User: How does a binder grip a helical surface where hydrophobic side chains lie among charges of both signs? My target is a DUF1572 domain-containing protein, and my binder is a nanobody.

Target: MDIGKGYLECAIQNFKAMQKQGDQTLSQLSYEQISWKPHEEANSIAIIIKHLHGNMRSRWTDFLTTDGEKLERNRDGEFEGGYASKAEALIAWKVGWEYVFQALQLLTPQDLLKVVHIRGEAHSVMQAIERQIVHYSSHIGQVIYVGKLLKEKEWECLSIPKKQPNRYLQK

Starting nanobody: EVQLVESGGGLVQPGRSLTLSCAASGFLSGFNFVGWYRQAPGKQRELVAAIARRNTAYADSVKGRFTISRDNAKNSIYLQMNSLRPEDTALYYCAAGPDIDSPERYWGQGTQVTVSS

Computed backbone of the complex, before any changes:
Amino acid sequence: MDIGKGYLECAIQNFKAMQKQGDQTLSQLSYEQISWKPHEEANSIAIIIKHLHGNMRSRWTDFLTTDGEKLERNRDGEFEGGYASKAEALIAWKVGWEYVFQALQLLTPQDLLKVVHIRGEAHSVMQAIERQIVHYSSHIGQVIYVGKLLKEKEWECLSIPKKQPNRYLQK
Amino acid sequence: EVQLVESGGGLVQPGRSLTLSCAASGFLSGFNFVGWYRQAPGKQRELVAAIARRNTAYADSVKGRFTISRDNAKNSIYLQMNSLRPEDTALYYCAAGPDIDSPERYWGQGTQVTVSS
């Protein structure tokens, strides 16, 4: 196995792990929870999904042949509003990852040193991949952290903790 | 410019079926997103069903009862609604656009579905 093939396999595995972590987090949350903002100026999980989708569509569409920042991208709108339902957020999440994997499937080790541009700035293909691994990993961490926070707060709001069910049955 | 026109709404008894149609005035094949939304009186508009690229999604309340489809040759989007319930009563809207989060999204005027005995 050459190092270029090994690198691509590793990068694809990292993106798949990020999607899986997000999938597992989102499956446990209600629409109200994904729409919750930790602070008025902080991003909800839904807004993070909207941003990820817009970024993924922009970076990965025609990855080798067009600039990674598409003219039609509305980056400011990615941080506004949310979704009308959890189903809408989940389909945007899935579609975003489709852009990523469809582009990666077309790459070969010989592509890794080719030049692509993001906002006119030259990157090797490998540099562009690494840029997105770092960017998405940060957002996945935010999604997981907010999700865990919401699950802990939900339990603290209940009058009786769920983790001791046998106390009820023995009465 | 794309215009969407819904049809097929009406008054039906619980348990019956309806098919909603949405005719597009332009080429639908260029849109990766098509969907059906509904709005009941005093409630927010919600997604009922959508096709986005290769993915289909449904609201939990309609899974197993409703089916979205599209026919690009006829520039049409359909919603098959089976086992209708009073809770499905709403104004139903067709939507389409280049992608789910695209700033340019087209909406129809809506068609009323009323489920009552």
């Amino acid at each position: 196995m050459d190092i270029g093939k090994g690198y691509l396999e590793c990068a694809i595995q990292n993106f798949k792990a990020m999607q899986k972590q997000g999938d597992q987090t989102l499956s446990q949350l209600s629409y109200e929870q994904i729409s919750w903002k930790p602070h008025e100026e902080a991003n909800s999980i839904a807004i993070i999904i909207k941003h990820l989708h817009g970024n993924m569509r922009s970076r990965w569409t025609d990855f080798l042949t067009t600039d990674g920042e598409k003219l039609e991208r509305n980056r400011d709108g990615e941080f506004e509003g949310g979704y009308a339902s959890k189903a809408e957020a989940l389909i945007a999440w899935k579609v975003g990852w489709e852009y990523v994997f469809q582009a990666l499937q077309l790459l070969t080790p010989q592509d890794l040193l080719k030049v692509v541009h993001i906002r006119g700035e030259a990157h090797s293909v490998m540099q562009a991949i690494e840029r997105q691994i770092v960017h998405y990993s940060s957002h996945i961490g935010q999604v997981i952290y907010v999700g865990k926070l919401l699950k802990e707060k939900e339990w603290e709001c209940l009058s009786i903790p769920k983790k001791q069910p046998n106390r009820y049955l023995q009465k | 410019e794309v215009q969407l026109v819904e049809s097929g709404g009406g008054l039906v008894q619980p348990g019956r079926s309806l098919t909603l149609s949405c005719a597009a005035s332009g080429f639908l094949s260029g849109f990766n997103f098509v969907g059906w939304y509904r709005q009941a009186p005093g409630k927010q508009r919600e997604l009922v069903a959508a096709i986005a690229r290769r993915n289909t999604a449904y609201a939990d309340s309609v899974k197993g009862r409703f089916t979205i489809s599209r026919d690009n040759a006829k520039n049409s989007i359909y919603l098959q609604m089976n086992s209708l319930r009073p809770e499905d009563t709403a104004l139903y809207y067709c939507a389409a656009g280049p992608d789910i989060d695209s700033p340019e999204r087209y909406w129809g005027q809506g068609t009323q579905v009323t489920v009552s005995s």

Reply: It has to cover the greasy patch while finding partners for polar groups that lose their water. All structures and binding outcomes here are computed, not measured.

User: What happens in round one, with binder alanine 52 to tyrosine and isoleucine 100 to glutamine?

Reply: Predicted affinity holds level, so the starting design remains the current lead. Tyr52 reaches beyond target Ile91 to His53 and Val95, while Gln100 gives up packing against target His53, Ile91 and Ala92. Gains and losses may cancel.

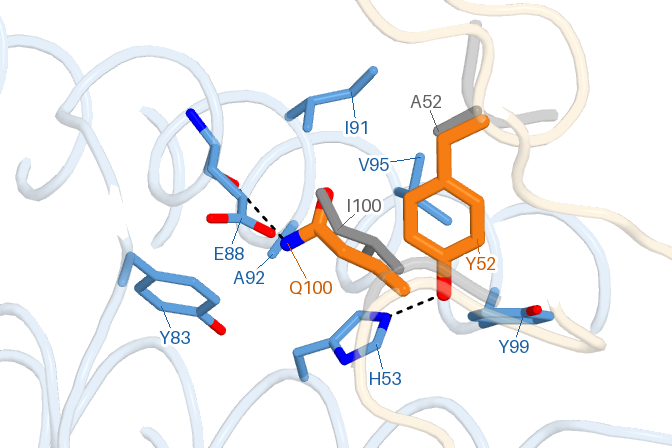
Alanine 52 to tyrosine and isoleucine 100 to glutamine near target His53 and Ile91, with old side chains gray, new ones orange and target residues blue. Here and below, any dashes link polar atoms that lie close in one sampled model; the discussion ignores those that don't recur across predictions.

User: Alanine 57 to glutamate and aspartate 101 to asparagine?

Reply: This pair is predicted to strengthen binding and becomes the current lead. In CDR2, Ala57 touches only target Ile91; Glu57 adds Ala87, Leu90 and a salt bridge to Lys94. In CDR3, Asn101 loses the salt bridge to target Lys50 but keeps hydrogen bonds to His53 and Tyr83. Neither swap can be credited alone.

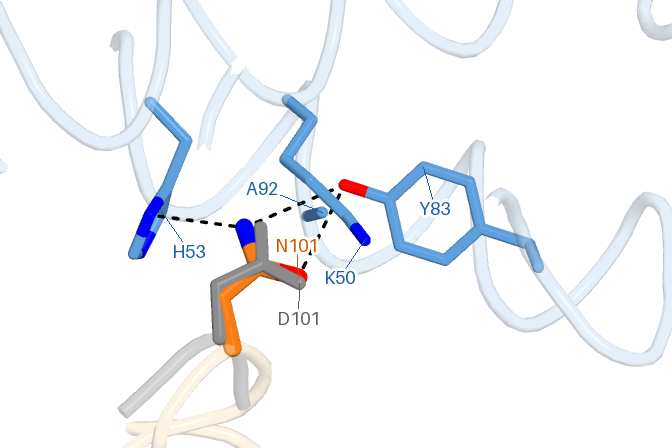
Aspartate 101 to asparagine beside target Lys50, His53 and Tyr83.

User: Isoleucine 100 to valine with glutamate 104 to isoleucine?

Reply: Predicted affinity increases, and both swaps join the current lead. Val100 keeps target His53, Ile91 and Ala92 and trades Glu88 for Val95, plausibly a better hydrophobic match, although the binder loses polar links to Glu88. Position 104 makes no lasting contact either way, so its share is unclear.

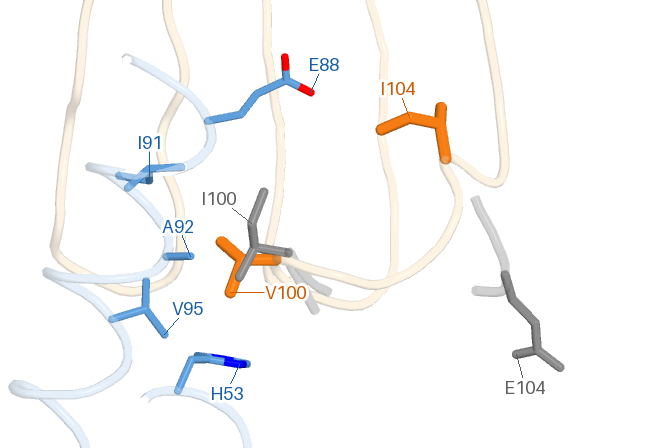
Isoleucine 100 to valine and glutamate 104 to isoleucine, with target Ile91, Ala92 and Val95.

User: Asparagine 32 to lysine and arginine 54 to glycine?

Reply: The variant underperforms in silico and is dropped. Position 32, in CDR1, stays off the target. Gly54 only grazes target Glu98, which Arg54 holds by packing and a backbone hydrogen bond, and binder Arg53 loses its salt bridge there.

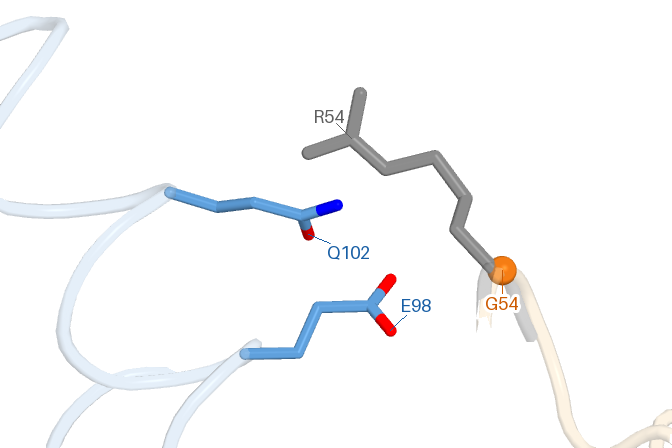
Arginine 54 to glycine near target Glu98 and Gln102.

User: What about arginine 53 to glycine and asparagine 55 to serine?

Reply: The predicted effect is neutral, and the current lead stands. Gly53 forfeits the salt bridge to target Glu98 and the hydrogen bond to Gln102. Ser55 adds a backbone hydrogen bond to Glu98, which may compensate.

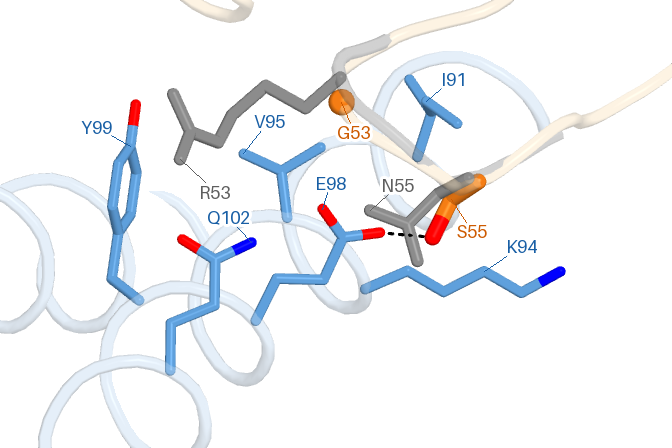
Arginine 53 to glycine and asparagine 55 to serine facing target Lys94, Glu98 and Gln102.

User: Arginine 54 to glycine with glutamate 57 to isoleucine?

Reply: The modelled interface deteriorates sharply. Gly54 lets go of target Glu98, and Ile57 still touches target Ala87 and Ile91 but cannot pair with Lys94. The drop exceeds round four's, suggesting that the glutamate matters.

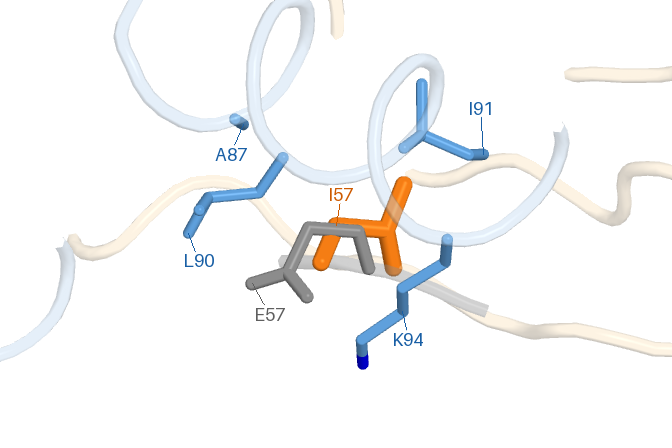
Glutamate 57 to isoleucine beside target Ala87, Ile91 and Lys94.

User: Arginine 54 to threonine and valine 100 to phenylalanine?

Reply: Predicted affinity decreases steeply. Thr54 still hydrogen-bonds to target Glu98. Phe100 trades target His53 and Val95 for Tyr83 and Glu88, while binder Asn101 loses its hold on Tyr83, perhaps crowded out by the ring.

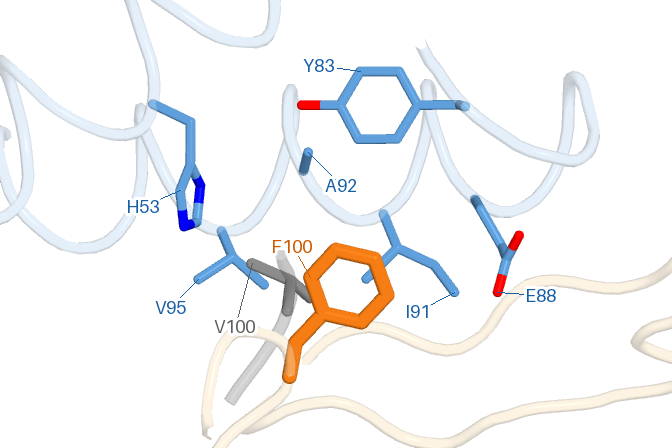
Valine 100 to phenylalanine among target His53, Tyr83 and Glu88.

User: Asparagine 32 to lysine with asparagine 55 to serine?

Reply: Modelled binding hardly moves, so neither is kept. Lys32 finds no partner, and Ser55 preserves contact with target Lys94 and Glu98. That points to Gly54 as the likelier cause of round four's loss.

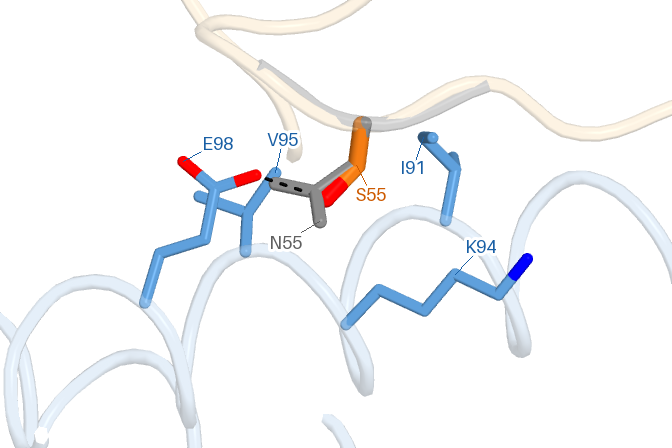
Asparagine 55 to serine beside target Lys94 and Glu98.

User: Glycine 97 to alanine and arginine 105 to lysine?

Reply: In silico, this roughly ties the current lead, which stays. Neither CDR3 position engages the target consistently, before or after.

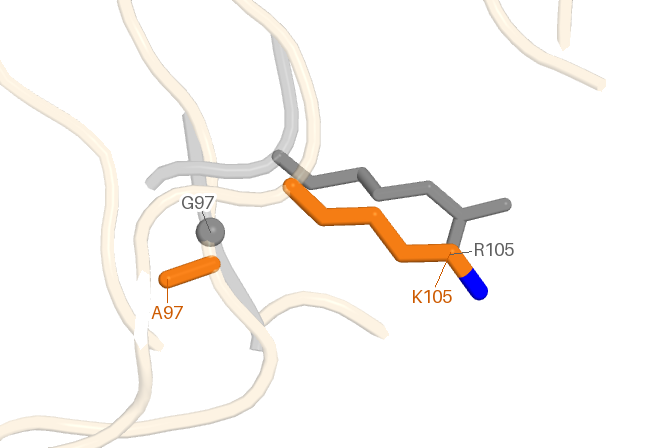
Glycine 97 to alanine and arginine 105 to lysine, with no target residue close enough to draw.

User: Arginine 53 to histidine and threonine 56 to aspartate?

Reply: Predicted affinity is about unchanged, and neither swap carries forward. The new histidine keeps packing against target Val95 and Tyr99 and hydrogen-bonds to Tyr99, but lacks the Glu98 salt bridge. Position 56 still bonds to target Lys94 through backbone, which may explain its tolerance.

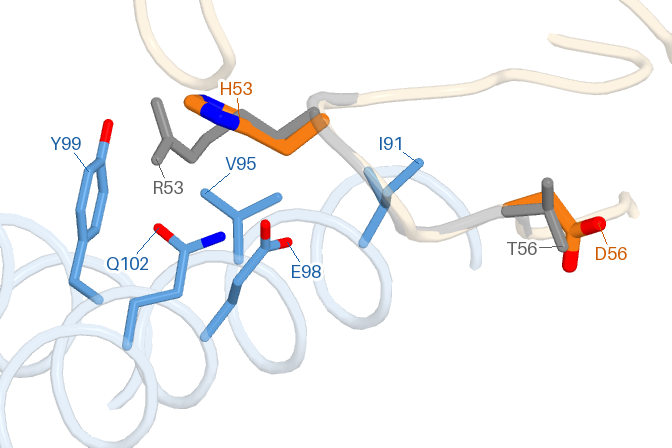
Arginine 53 to histidine and threonine 56 to aspartate, with target Val95, Glu98 and Tyr99.

User: Valine 100 to glutamine and asparagine 101 to tyrosine?

Reply: These are predicted to weaken binding greatly. The original pair covers target His53, Tyr83 and the hydrophobic patch around Ile91. The variant cannot be placed reliably, so no new contacts explain the loss.

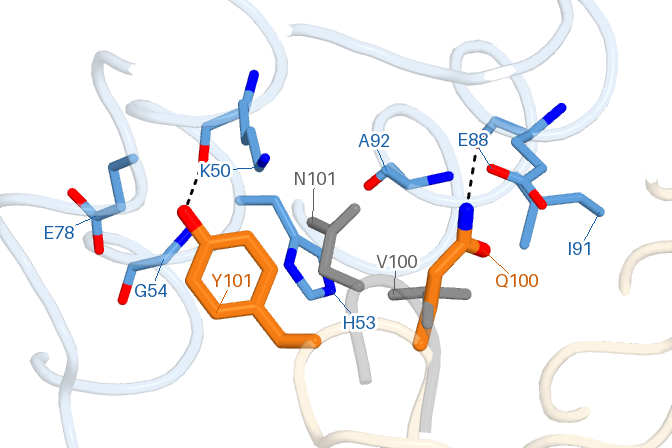
Valine 100 to glutamine and asparagine 101 to tyrosine, with target His53 and Ile91.

User: Tyrosine 58 to valine and asparagine 101 to phenylalanine?

Reply: The predicted effect is strongly negative. Val58 loses a faint touch on target Ala87. Phe101 rests against target His53 and Tyr83 but cannot make asparagine's hydrogen bonds, probably the greater cost.

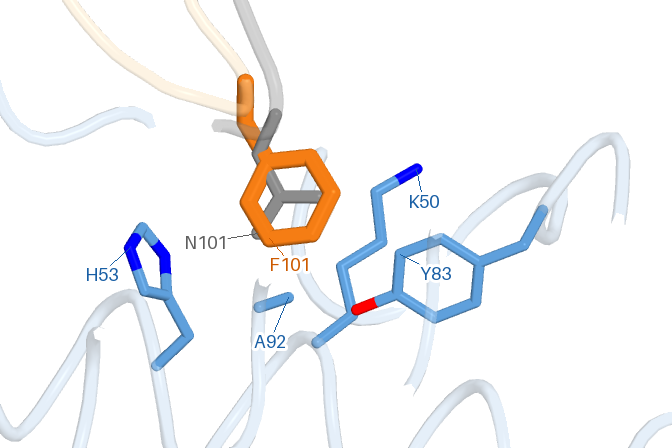
Asparagine 101 to phenylalanine beside target His53 and Tyr83.

User: Arginine 54 to tyrosine and serine 102 to asparagine?

Reply: This design underperforms badly in silico. Tyr54 lies against target Glu98 without the backbone hydrogen bond, and Asn102 loses a glancing contact with target Arg57. Such modest changes do not fully explain the drop.

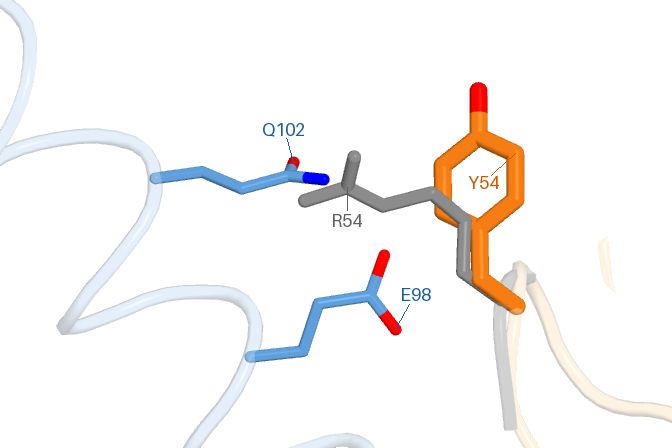
Arginine 54 to tyrosine near target Glu98 and Gln102.

User: Glutamate 57 to aspartate and valine 100 to lysine?

Reply: Predicted affinity falls far, and the nanobody sits differently. Both positions lose their contacts, including the salt bridge to target Lys94. Aspartate may be too short, and lysine's charge probably suits the hydrophobic patch poorly.

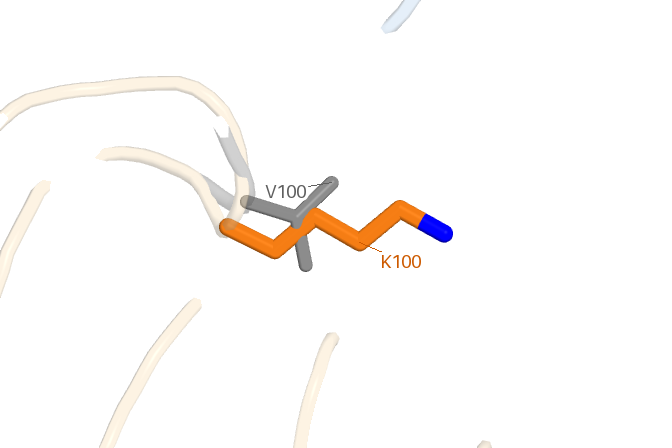
Valine 100 to lysine, with the old binder laid onto the new pose and no target residue close enough to draw.

User: Alanine 50 to aspartate and arginine 54 to lysine?

Reply: The modelled interface deteriorates severely, leaving no trustworthy placement. In the current lead, Ala50 brushes target Ile91 and Arg54 holds target Glu98. Burying an acid near Ile91 could be costly, but that is conjecture.

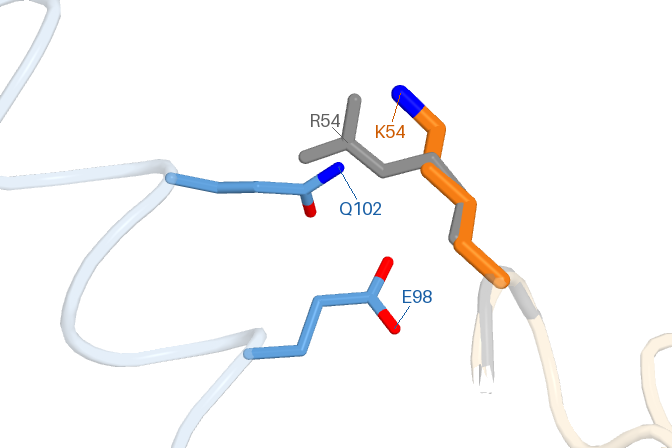
Arginine 54 to lysine near target Glu98 and Gln102, with the variant laid onto the earlier pose.

User: Glutamate 57 to asparagine and asparagine 101 to tyrosine?

Reply: Binding is predicted to weaken markedly. Asn57 reduces the salt bridge with target Lys94 to a hydrogen bond. Tyr101 leaves target Tyr83 for Gly54, Arg57 and Asn74, and no longer hydrogen-bonds to His53. Either change could be responsible.

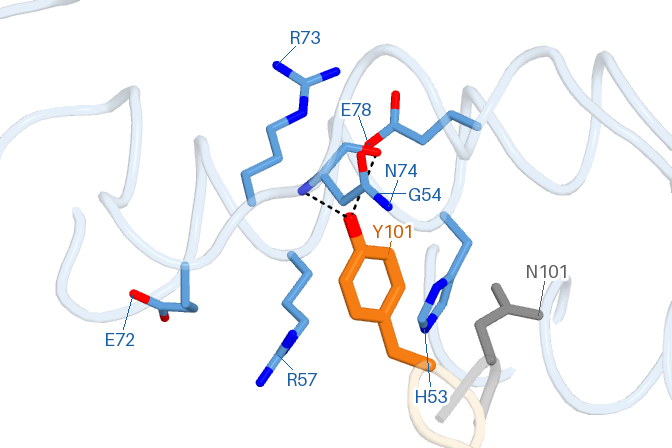
Asparagine 101 to tyrosine among target His53, Gly54, Arg57 and Asn74.

User: Which design comes out best?

Reply: Round three's, which far outperforms the start in silico. It carries alanine 57 to glutamate, isoleucine 100 to valine, aspartate 101 to asparagine and glutamate 104 to isoleucine.

Final nanobody: EVQLVESGGGLVQPGRSLTLSCAASGFLSGFNFVGWYRQAPGKQRELVAAIARRNTEYADSVKGRFTISRDNAKNSIYLQMNSLRPEDTALYYCAAGPDVNSPIRYWGQGTQVTVSS

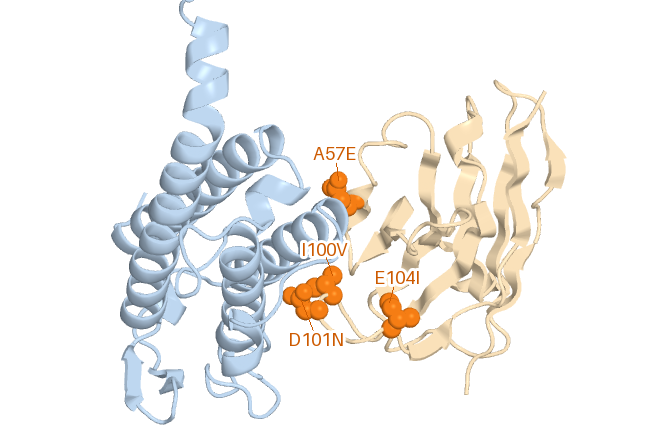
The final complex, with the target pale blue, the binder pale orange and changed side chains as orange spheres.

User: So what does this target want from a binder?

Reply: The predictions favor a compact hydrophobic center with polar partners around it: valine at binder position 100 against target Ile91, Ala92 and Val95; a small hydrogen-bonding residue at 101 for target His53 and Tyr83; glutamate at 57 to reach target Lys94; and arginine at 54 beside target Glu98. Binder positions 53, 55 and 56 appear more forgiving.

They disfavor aromatic rings at 100 or 101, a positive charge at 100, a shorter or uncharged substitute for Glu57, and replacing Arg54. Because the swaps come in pairs, each single-position preference remains an inference.